The binder covers a surface of phosphoheptose isomerase, from unclassified Candidatus Saccharibacteria, formed by a helix near the start of the chain and the neighbouring strands and loops. Exposed hydrophobic side chains lie there among polar and charged ones. The binder is a 63-residue minibinder that faces this surface with two helices.

The target sequence, possibly one domain of the protein, is: MWAIQEVGQYFIKRGYKIIDIDVLRPWGFYFYFDRQQTKKFVDEFFAGVELKGIDTKLPLQPKVLVFEQGKRLSWQYHGRRAEIWRCITRNCWVMTSDTDMQSSPRTIKFGEVVNSTAGMRHRAGSTDGWGAVAEIWQHTDPSNPSNEEDVVRLQDDYGRK

The starting binder is: SLREERARKIARFDELMAEMAYLDENPGEGYDEKSKRVKRQIKEITFEILDVRAKIKEEEARQ

Computed backbone of the complex, before any changes:
């Protein structure tokens, strides 16, 4: 509960409107922000990042993911989007690979940006305590945009498919 | 007081999380409807806790 309140208040204090919450993820939780604030979110967390203009009118899905200590995302990829992350704590790690074989985890620095392109296998978590990343999407095809069901889980600690 | 209100809402959050865990461990007739209701209630109480915490911070800043 503490991380939920701390992270939630951090974004509320910065003027964000939280429009959806999921606290039931086995690895932690996430917040979705108001789509009308997408430009504000991109300007704050992804300044200087070249976002491909596949169609900037498509929802970019501004959200924050929070990883609980000792938990990690599934080893997964998405067919129809890239996920762009900015590490907003000091203790996140990432694995990425062009193949199904898991790589060694790499610690990501506070403020570091990670681009998991469409088809790229990826996994993330925290090294110590809880960790968080800001996330924005880049769709590959404006006529067939990605959604939350666009995921292939290759390995999952929690038995999800 | 706002602090007492927050404590009650956190207790309610804990109850709902336990109910969801029980439903997941003991799926039965009506699981889909019950789980949707509990998940909605968890989301609602989470927003309420965030709102009360913001009010507490405003009260502390005035003192």
């Amino acid at each position: 509960m503490w991380a939920i309140q701390e992270v939630g208040q951090y974004f509320i204090k910065r003027g964000y409107k939280i429009i959806d919450i999921d606290v039931l993820r086995p690895w932690g939780f996430y917040f979705y922000f108001d789509r009308q604030q997408t430009k504000k979110f991109v300007d704050e967390f992804f300044a200087g990042v070249e976002l491909k203009g596949i169609d900037t009118k498509l929802p970019l899905q501004p959200k924050v993911l929070v990883f609980e200590q000792g938990k990690r995302l599934s080893w997964q990829y998405h067919g129809r989007r890239a996920e762009i992350w900015r590490c907003i704590t000091r203790n996140c790690w990432v694995m990425t690979s062009d193949t199904d074989m898991q790589s060694s985890p790499r610690t990501i620095k506070f403020g570091e940006v990670v681009n998991s392109t469409a088809g790229m296998r990826h996994r993330a978590g925290s090294t110590d305590g809880w960790g968080a990343v800001a996330e924005i999407w880049q769709h590959t095809d404006p006529s067939n945009p990605s959604n939350e069901e666009d995921v292939v889980r290759l390995q999952d600690d929690y038995g999800r498919k | 007081s706002l602090r007492e209100e927050r404590a009650r809402k956190i207790a309610r959050f804990d109850e709902l999380m336990a109910e969801m865990a029980y439903l997941d461990e003991n799926p039965g007739e009506g699981y889909d409807e019950k789980s949707k209701r509990v998940k909605r209630q968890i989301k609602e109480i989470t927003f309420e806790i965030l709102d009360v915490r913001a009010k507490i911070k405003e009260e502390e800043a005035r003192q």

Every structure and every effect on binding described here is computed, and none is measured. Each trial alters the parent, meaning the best design so far, and is compared with it. Substitutions come in groups, so their individual effects can only be inferred. Target residues are marked as such, and all others belong to the binder.

The first trial substitutes F to Y at position 13, I to M at position 42 and K to Y at position 43. After these changes, predicted affinity is far lower. In the parent, F13 on the first helix rests against target M1 and V23, while on the second, I42 meets target L24 and K43 forms a salt bridge with target D20. The variant cannot be placed reliably, but tyrosine lacks the charge for that bridge, which may contribute.

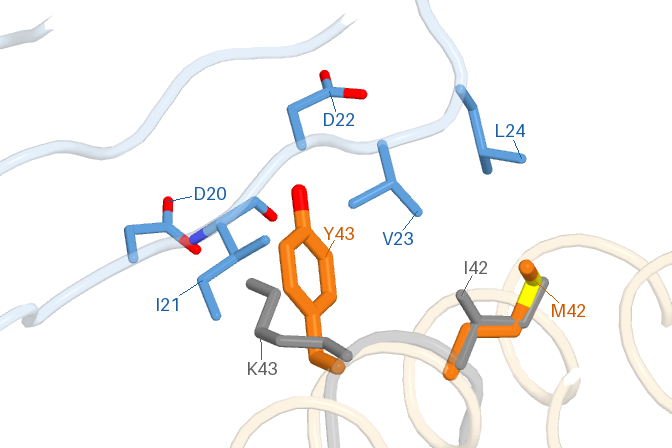
K to Y at position 43 and I to M at position 42, overlaid on the parent's pose near target D20 and L24, with old side chains gray, new ones orange and target residues blue. Dashes in these pictures mark polar contacts in a single prediction; the discussion ignores those that don't recur across predictions.

The second trial makes F to L at position 13, R to K at position 53 and A to F at position 54. The target is predicted to be bound far worse than by the parent, with no dependable pose. Lysine keeps the charge of R53, which lies against target Q5 and Q9, but loses its flat guanidinium group. Phenylalanine adds bulk where A54 only grazes target Q9.

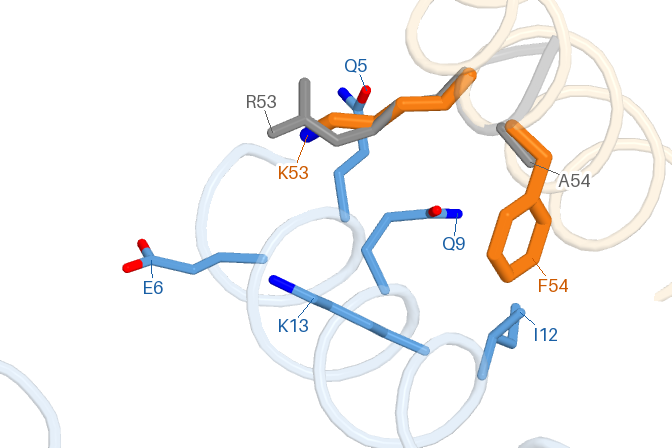
R to K at position 53 and A to F at position 54, overlaid on the parent's pose near target Q5 and Q9.

Next come R to S at position 6, I to N at position 10 and F to Y at position 47. This variant is expected to lose affinity. S6 gives up a marginal contact with target Q5, to which N10 now hydrogen bonds. Y47 stays against target I18 and I21 and hydrogen bonds to the backbone of target I19 and D20. Such bonds must repay the cost of displacing water, which may be why adding them is not enough.

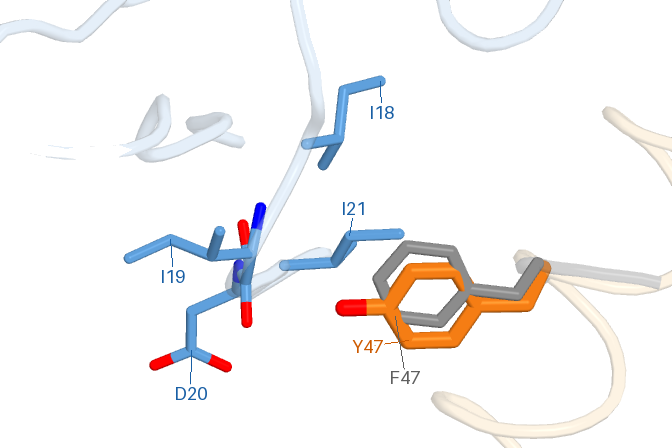
F to Y at position 47, beside target I18, I19, D20 and I21.

The fourth trial combines R to H at position 6, F to L at position 13 and R to Y at position 53. Under these substitutions, the modelled interface becomes stronger. H6 hydrogen bonds to target Q5, and L13 keeps target M1 while releasing target V23. Y53 lies against target Q5 and Q9 and adds a hydrogen bond to target E6; its ring and hydroxyl plausibly suit this polar helix face. L13 also appears in the second trial, so it cannot be harmful in every setting. This variant becomes the parent.

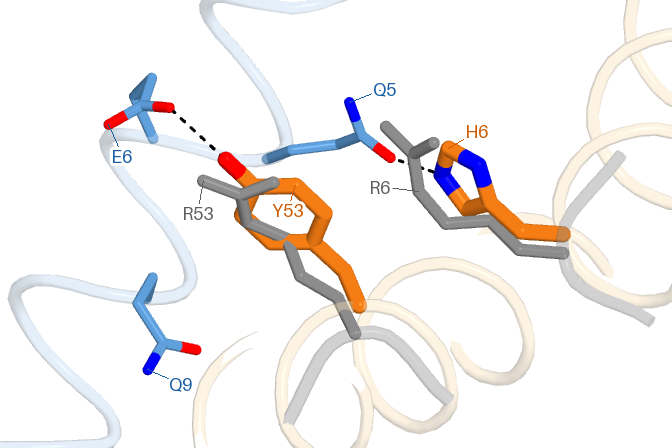
R to Y at position 53 and R to H at position 6, beside target Q5, E6 and Q9.

The fifth trial makes I to E at position 10, M to I at position 17 and Y to R at position 53. Predicted affinity is far lower, and the binding geometry is uncertain. Glutamate puts a charge where I10 touches target M1, isoleucine shortens the side chain that reaches target L24, and arginine removes the newly acquired ring.

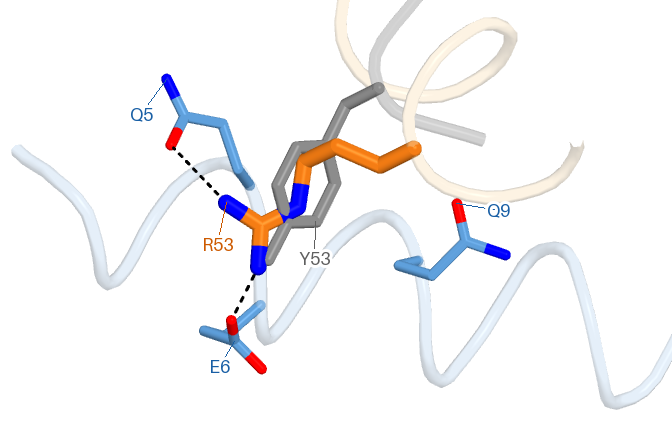
Y to R at position 53, near target Q5, E6 and Q9.

Following H to N at position 6, K to H at position 43 and Y to Q at position 53, the target is expected to be bound far worse. No trustworthy complex emerges. Asparagine and glutamine can hydrogen bond but offer less surface than the rings they replace, and histidine, usually neutral, is probably a poor partner for target D20.

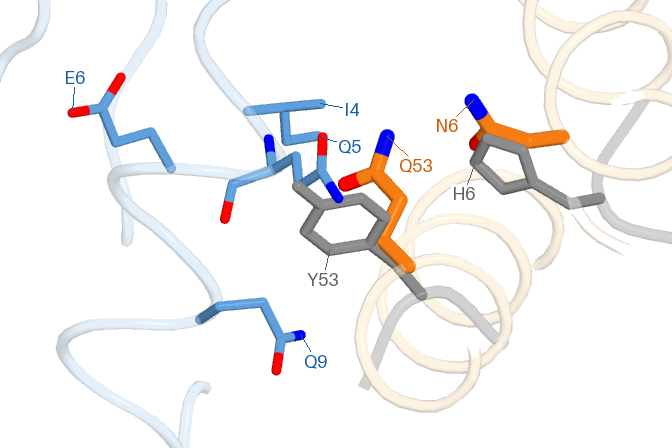
Y to Q at position 53 and H to N at position 6, near target Q5, E6 and Q9.

The variant with I to F at position 42, K to R at position 43 and L to M at position 50 is predicted to lose much of its affinity. The parent uses these positions to meet target L24, D20 and I4, respectively. Charge and hydrophobic character are conserved, so shape may be responsible, though without a settled pose this is conjecture.

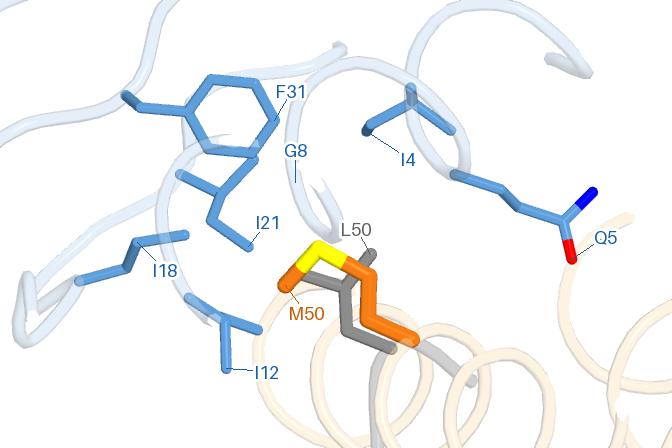
L to M at position 50, near target I4, Q5 and F31.

Under H to A at position 6, M to I at position 17 and M to I at position 20, the computed interface becomes far weaker and its arrangement unclear. Alanine cannot reproduce the hydrogen bond from H6 to target Q5. Both methionines touch target L24 in the parent, and the shorter, stiffer isoleucines may not reach it as well.

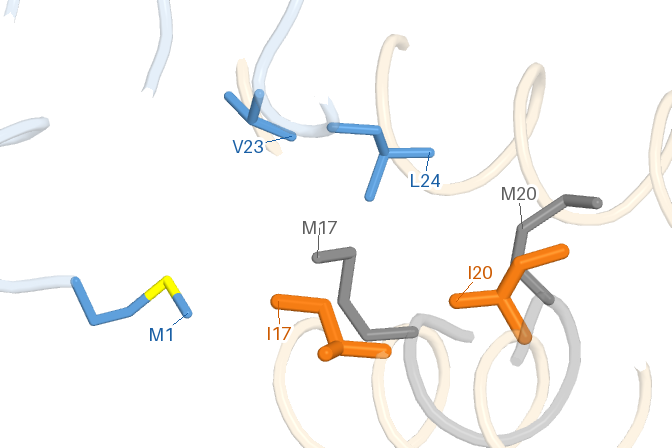
M to I at positions 17 and 20, near target M1, V23 and L24.

The ninth trial substitutes I to V at position 42, T to A at position 46 and I to T at position 49. Predicted affinity is higher. V42 and A46 retain the contacts with target L24 and I21, while T49 hydrogen bonds to target Q5, where isoleucine only packed. H6 and I10 now also press against target Q5, and M17 reaches target V23. Trimming the second helix may let the first settle closer. All three substitutions pass into the new parent.

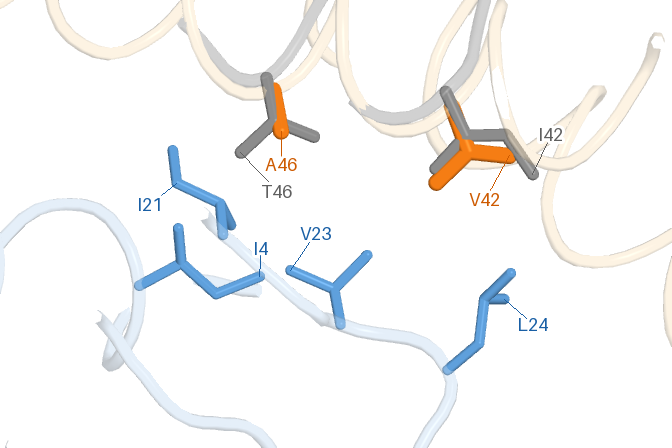
T to A at position 46 and I to V at position 42, beside target I21 and L24.

Following I to E at position 10, M to W at position 17 and F to I at position 47, predicted binding is far worse than the parent's, with no reliable placement. Position 10 again brings a charge toward target M1, and tryptophan may crowd target V23 and L24. Isoleucine removes the broad ring that spans target I18, D20 and I21.

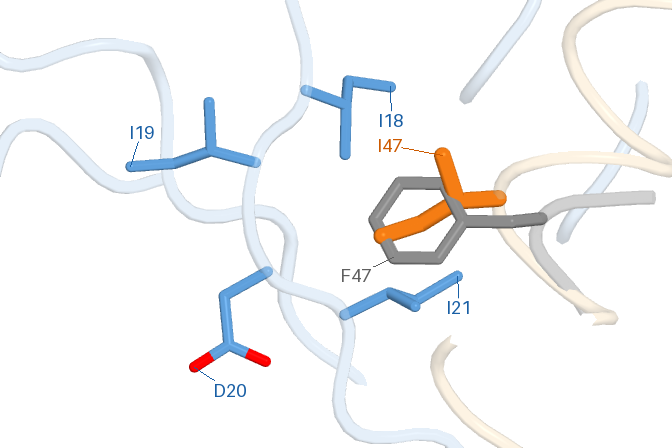
F to I at position 47, near target I18, D20 and I21.

A variant carrying L to Y at position 13, M to Y at position 20 and A to W at position 46 is expected to lose substantial affinity. Its pose is unresolved. Large rings replace the side chains touching target M1, L24 and I21, respectively, and the jump from alanine to tryptophan seems especially hard to accommodate.

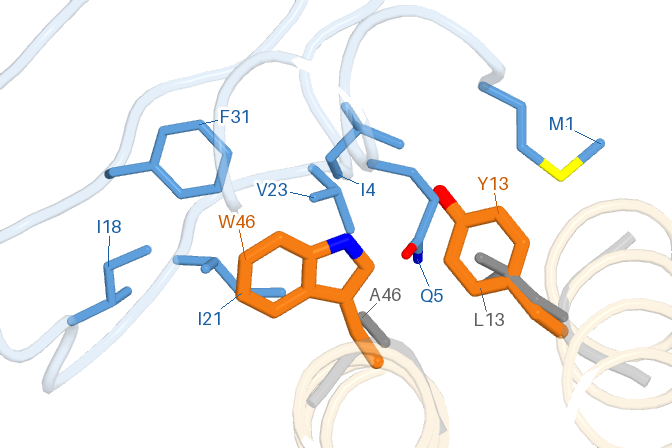
A to W at position 46 and L to Y at position 13, near target M1 and I21.

Under D to G at position 14, A to V at position 46 and F to Y at position 47, the modelled interface becomes far weaker and cannot be defined with confidence. D14 only brushes target M1, but glycine may destabilize the first helix. Valine adds bulk against target I21, and Y47 again brings a hydroxyl to a largely hydrophobic patch.

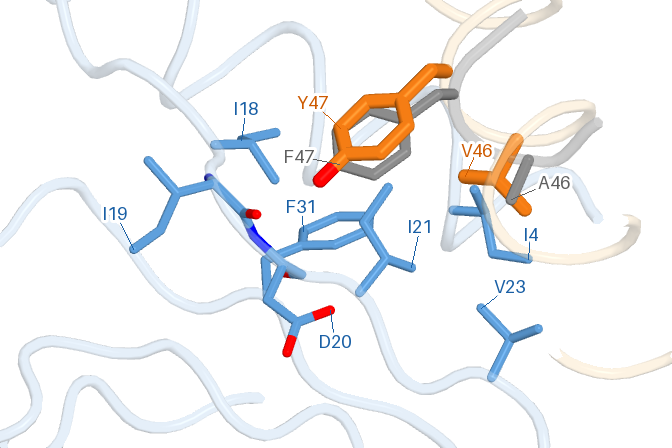
F to Y at position 47 and A to V at position 46, near target I18, D20 and I21.

After V to F at position 42, K to F at position 43 and K to Q at position 57, predicted affinity is far lower, leaving no credible pose. F42 may crowd target L24, F43 cannot form the salt bridge to target D20, and Q57 shortens a side chain that lies against target Q9.

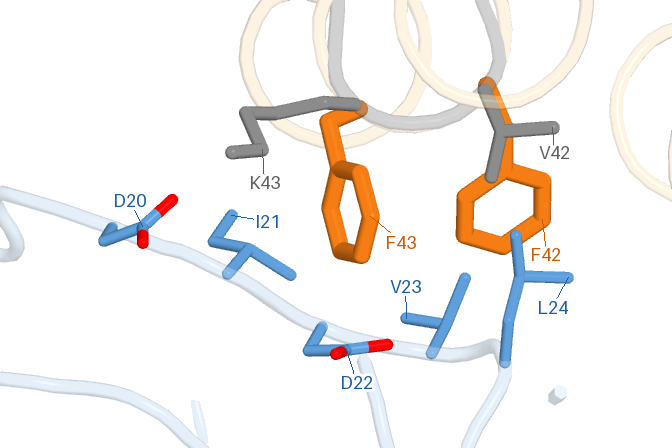
K to F at position 43 and V to F at position 42, overlaid on the parent's pose near target D20 and L24.

Following K to L at position 39, L to A at position 50 and Y to H at position 53, the target is predicted to be bound far worse, in an uncertain orientation. All three side chains become shorter. In the parent, K39 meets target L24, L50 meets target I4, Q5 and F31, and Y53 covers target W2, Q5 and Q9. Alanine at position 50 could leave a cavity.

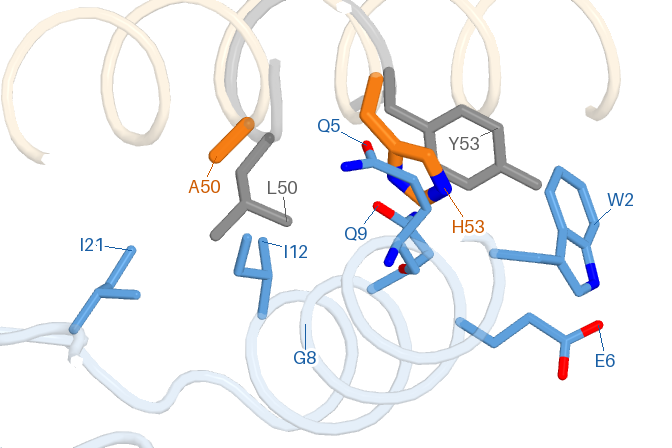
L to A at position 50 and Y to H at position 53, overlaid on the parent's pose near target W2, Q5 and Q9.

The variant with H to T at position 6, I to N at position 10 and M to L at position 17 is expected to lose much affinity. No convincing complex results. The smaller polar residues may cover target Q5 and M1 less well, and leucine may not span target M1, V23 and L24 as methionine does.

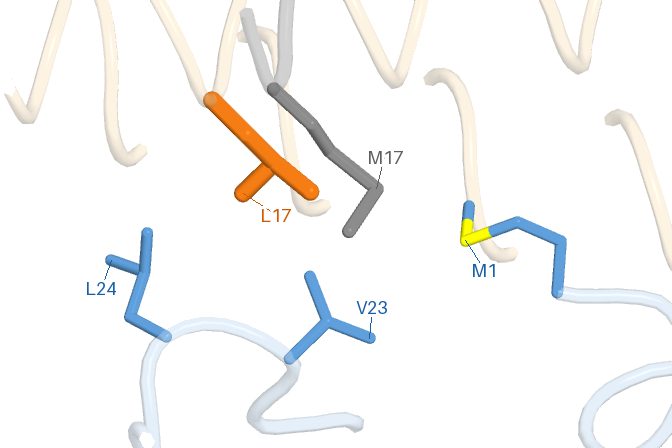
M to L at position 17, near target M1, V23 and L24.

Under H to R at position 6, D to N at position 14 and M to N at position 17, the computed interface becomes far weaker, again without a clear pose. Arginine displaces the histidine bonded to target Q5, N14 removes a charge at the periphery, and N17 offers a short polar group to hydrophobic target M1, V23 and L24.

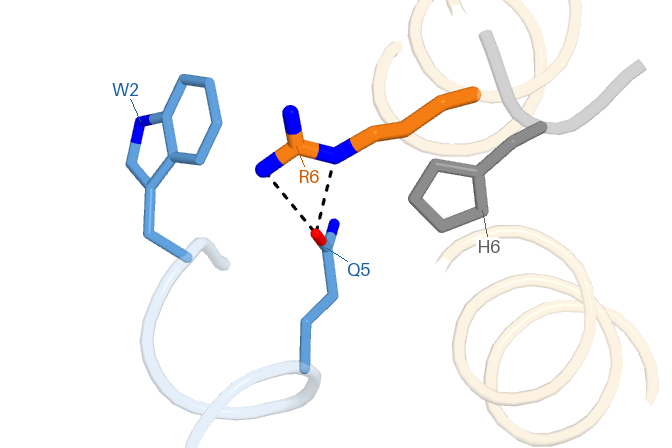
H to R at position 6, near target W2 and Q5.

After K to R at position 43, A to S at position 46 and A to Q at position 54, predicted affinity is far lower and the placement doubtful. Arginine could still pair with target D20, serine adds only a hydroxyl near target I21, and A54 hardly reaches target Q9. The parent's contacts do not readily explain so large a loss.

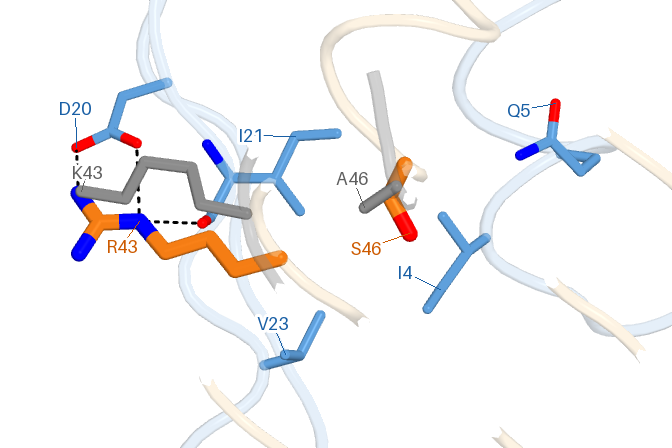
K to R at position 43 and A to S at position 46, near target D20 and I21.

The eighteenth trial makes A to T at position 46, T to I at position 49 and K to M at position 57. The target is predicted to be bound better than by the parent, and the binder shifts. T46 touches target I4 as well as I21. I49 loses the hydrogen bond to target Q5, and M57 leaves target Q9 without finding a steady partner. H6 moves its hydrogen bond from target Q5 to Q9, and I10 releases target M1, while L13 packs against target W2 and D14 hydrogen bonds to it. Since positions 46 and 49 simply regain their starting residues, the gain probably reflects the whole new arrangement. These substitutions are kept.

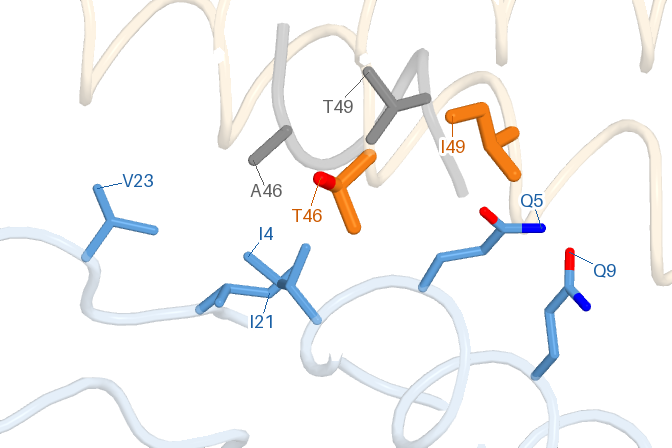
A to T at position 46 and T to I at position 49, near target I4, Q5 and I21.

This last variant is the best overall, with a confidently modelled interface and predicted binding far better than at the start. It differs from the starting binder by H6, L13, V42, Y53 and M57.

Its sequence is: SLREEHARKIARLDELMAEMAYLDENPGEGYDEKSKRVKRQVKEITFEILDVYAKIMEEEARQ

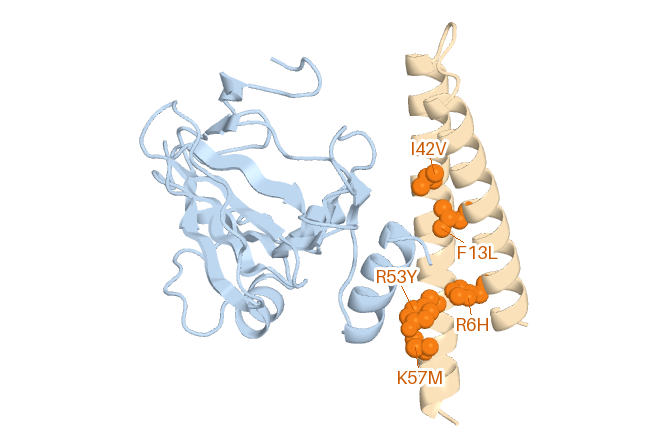
The final complex, with the target pale blue, the binder pale orange and side chains that differ from the start as orange spheres.

The predictions favor a binder that covers the target's hydrophobic strand and loops with closely fitted side chains. F47 spans target I18, D20 and I21, a small residue at position 46 meets target I21, and K39 lies against target V23 and L24. K43 supplies the salt bridge to target D20. Along the target helix, the preferred residues are H6 to hydrogen bond with target Q9, I10 against target Q5, and L50 and Y53 over target Q9 and I12. L13, M17 and the hydrogen-bonding D14 gather around target W2.

The changes to avoid, each seen only alongside others, are large rings at positions 42 and 46, polar residues at position 10, and replacement of M17, K43, F47, L50 or Y53, even by similar residues. On this surface, the predictions appear to reward overall fit more than added bulk or extra hydrogen bonds.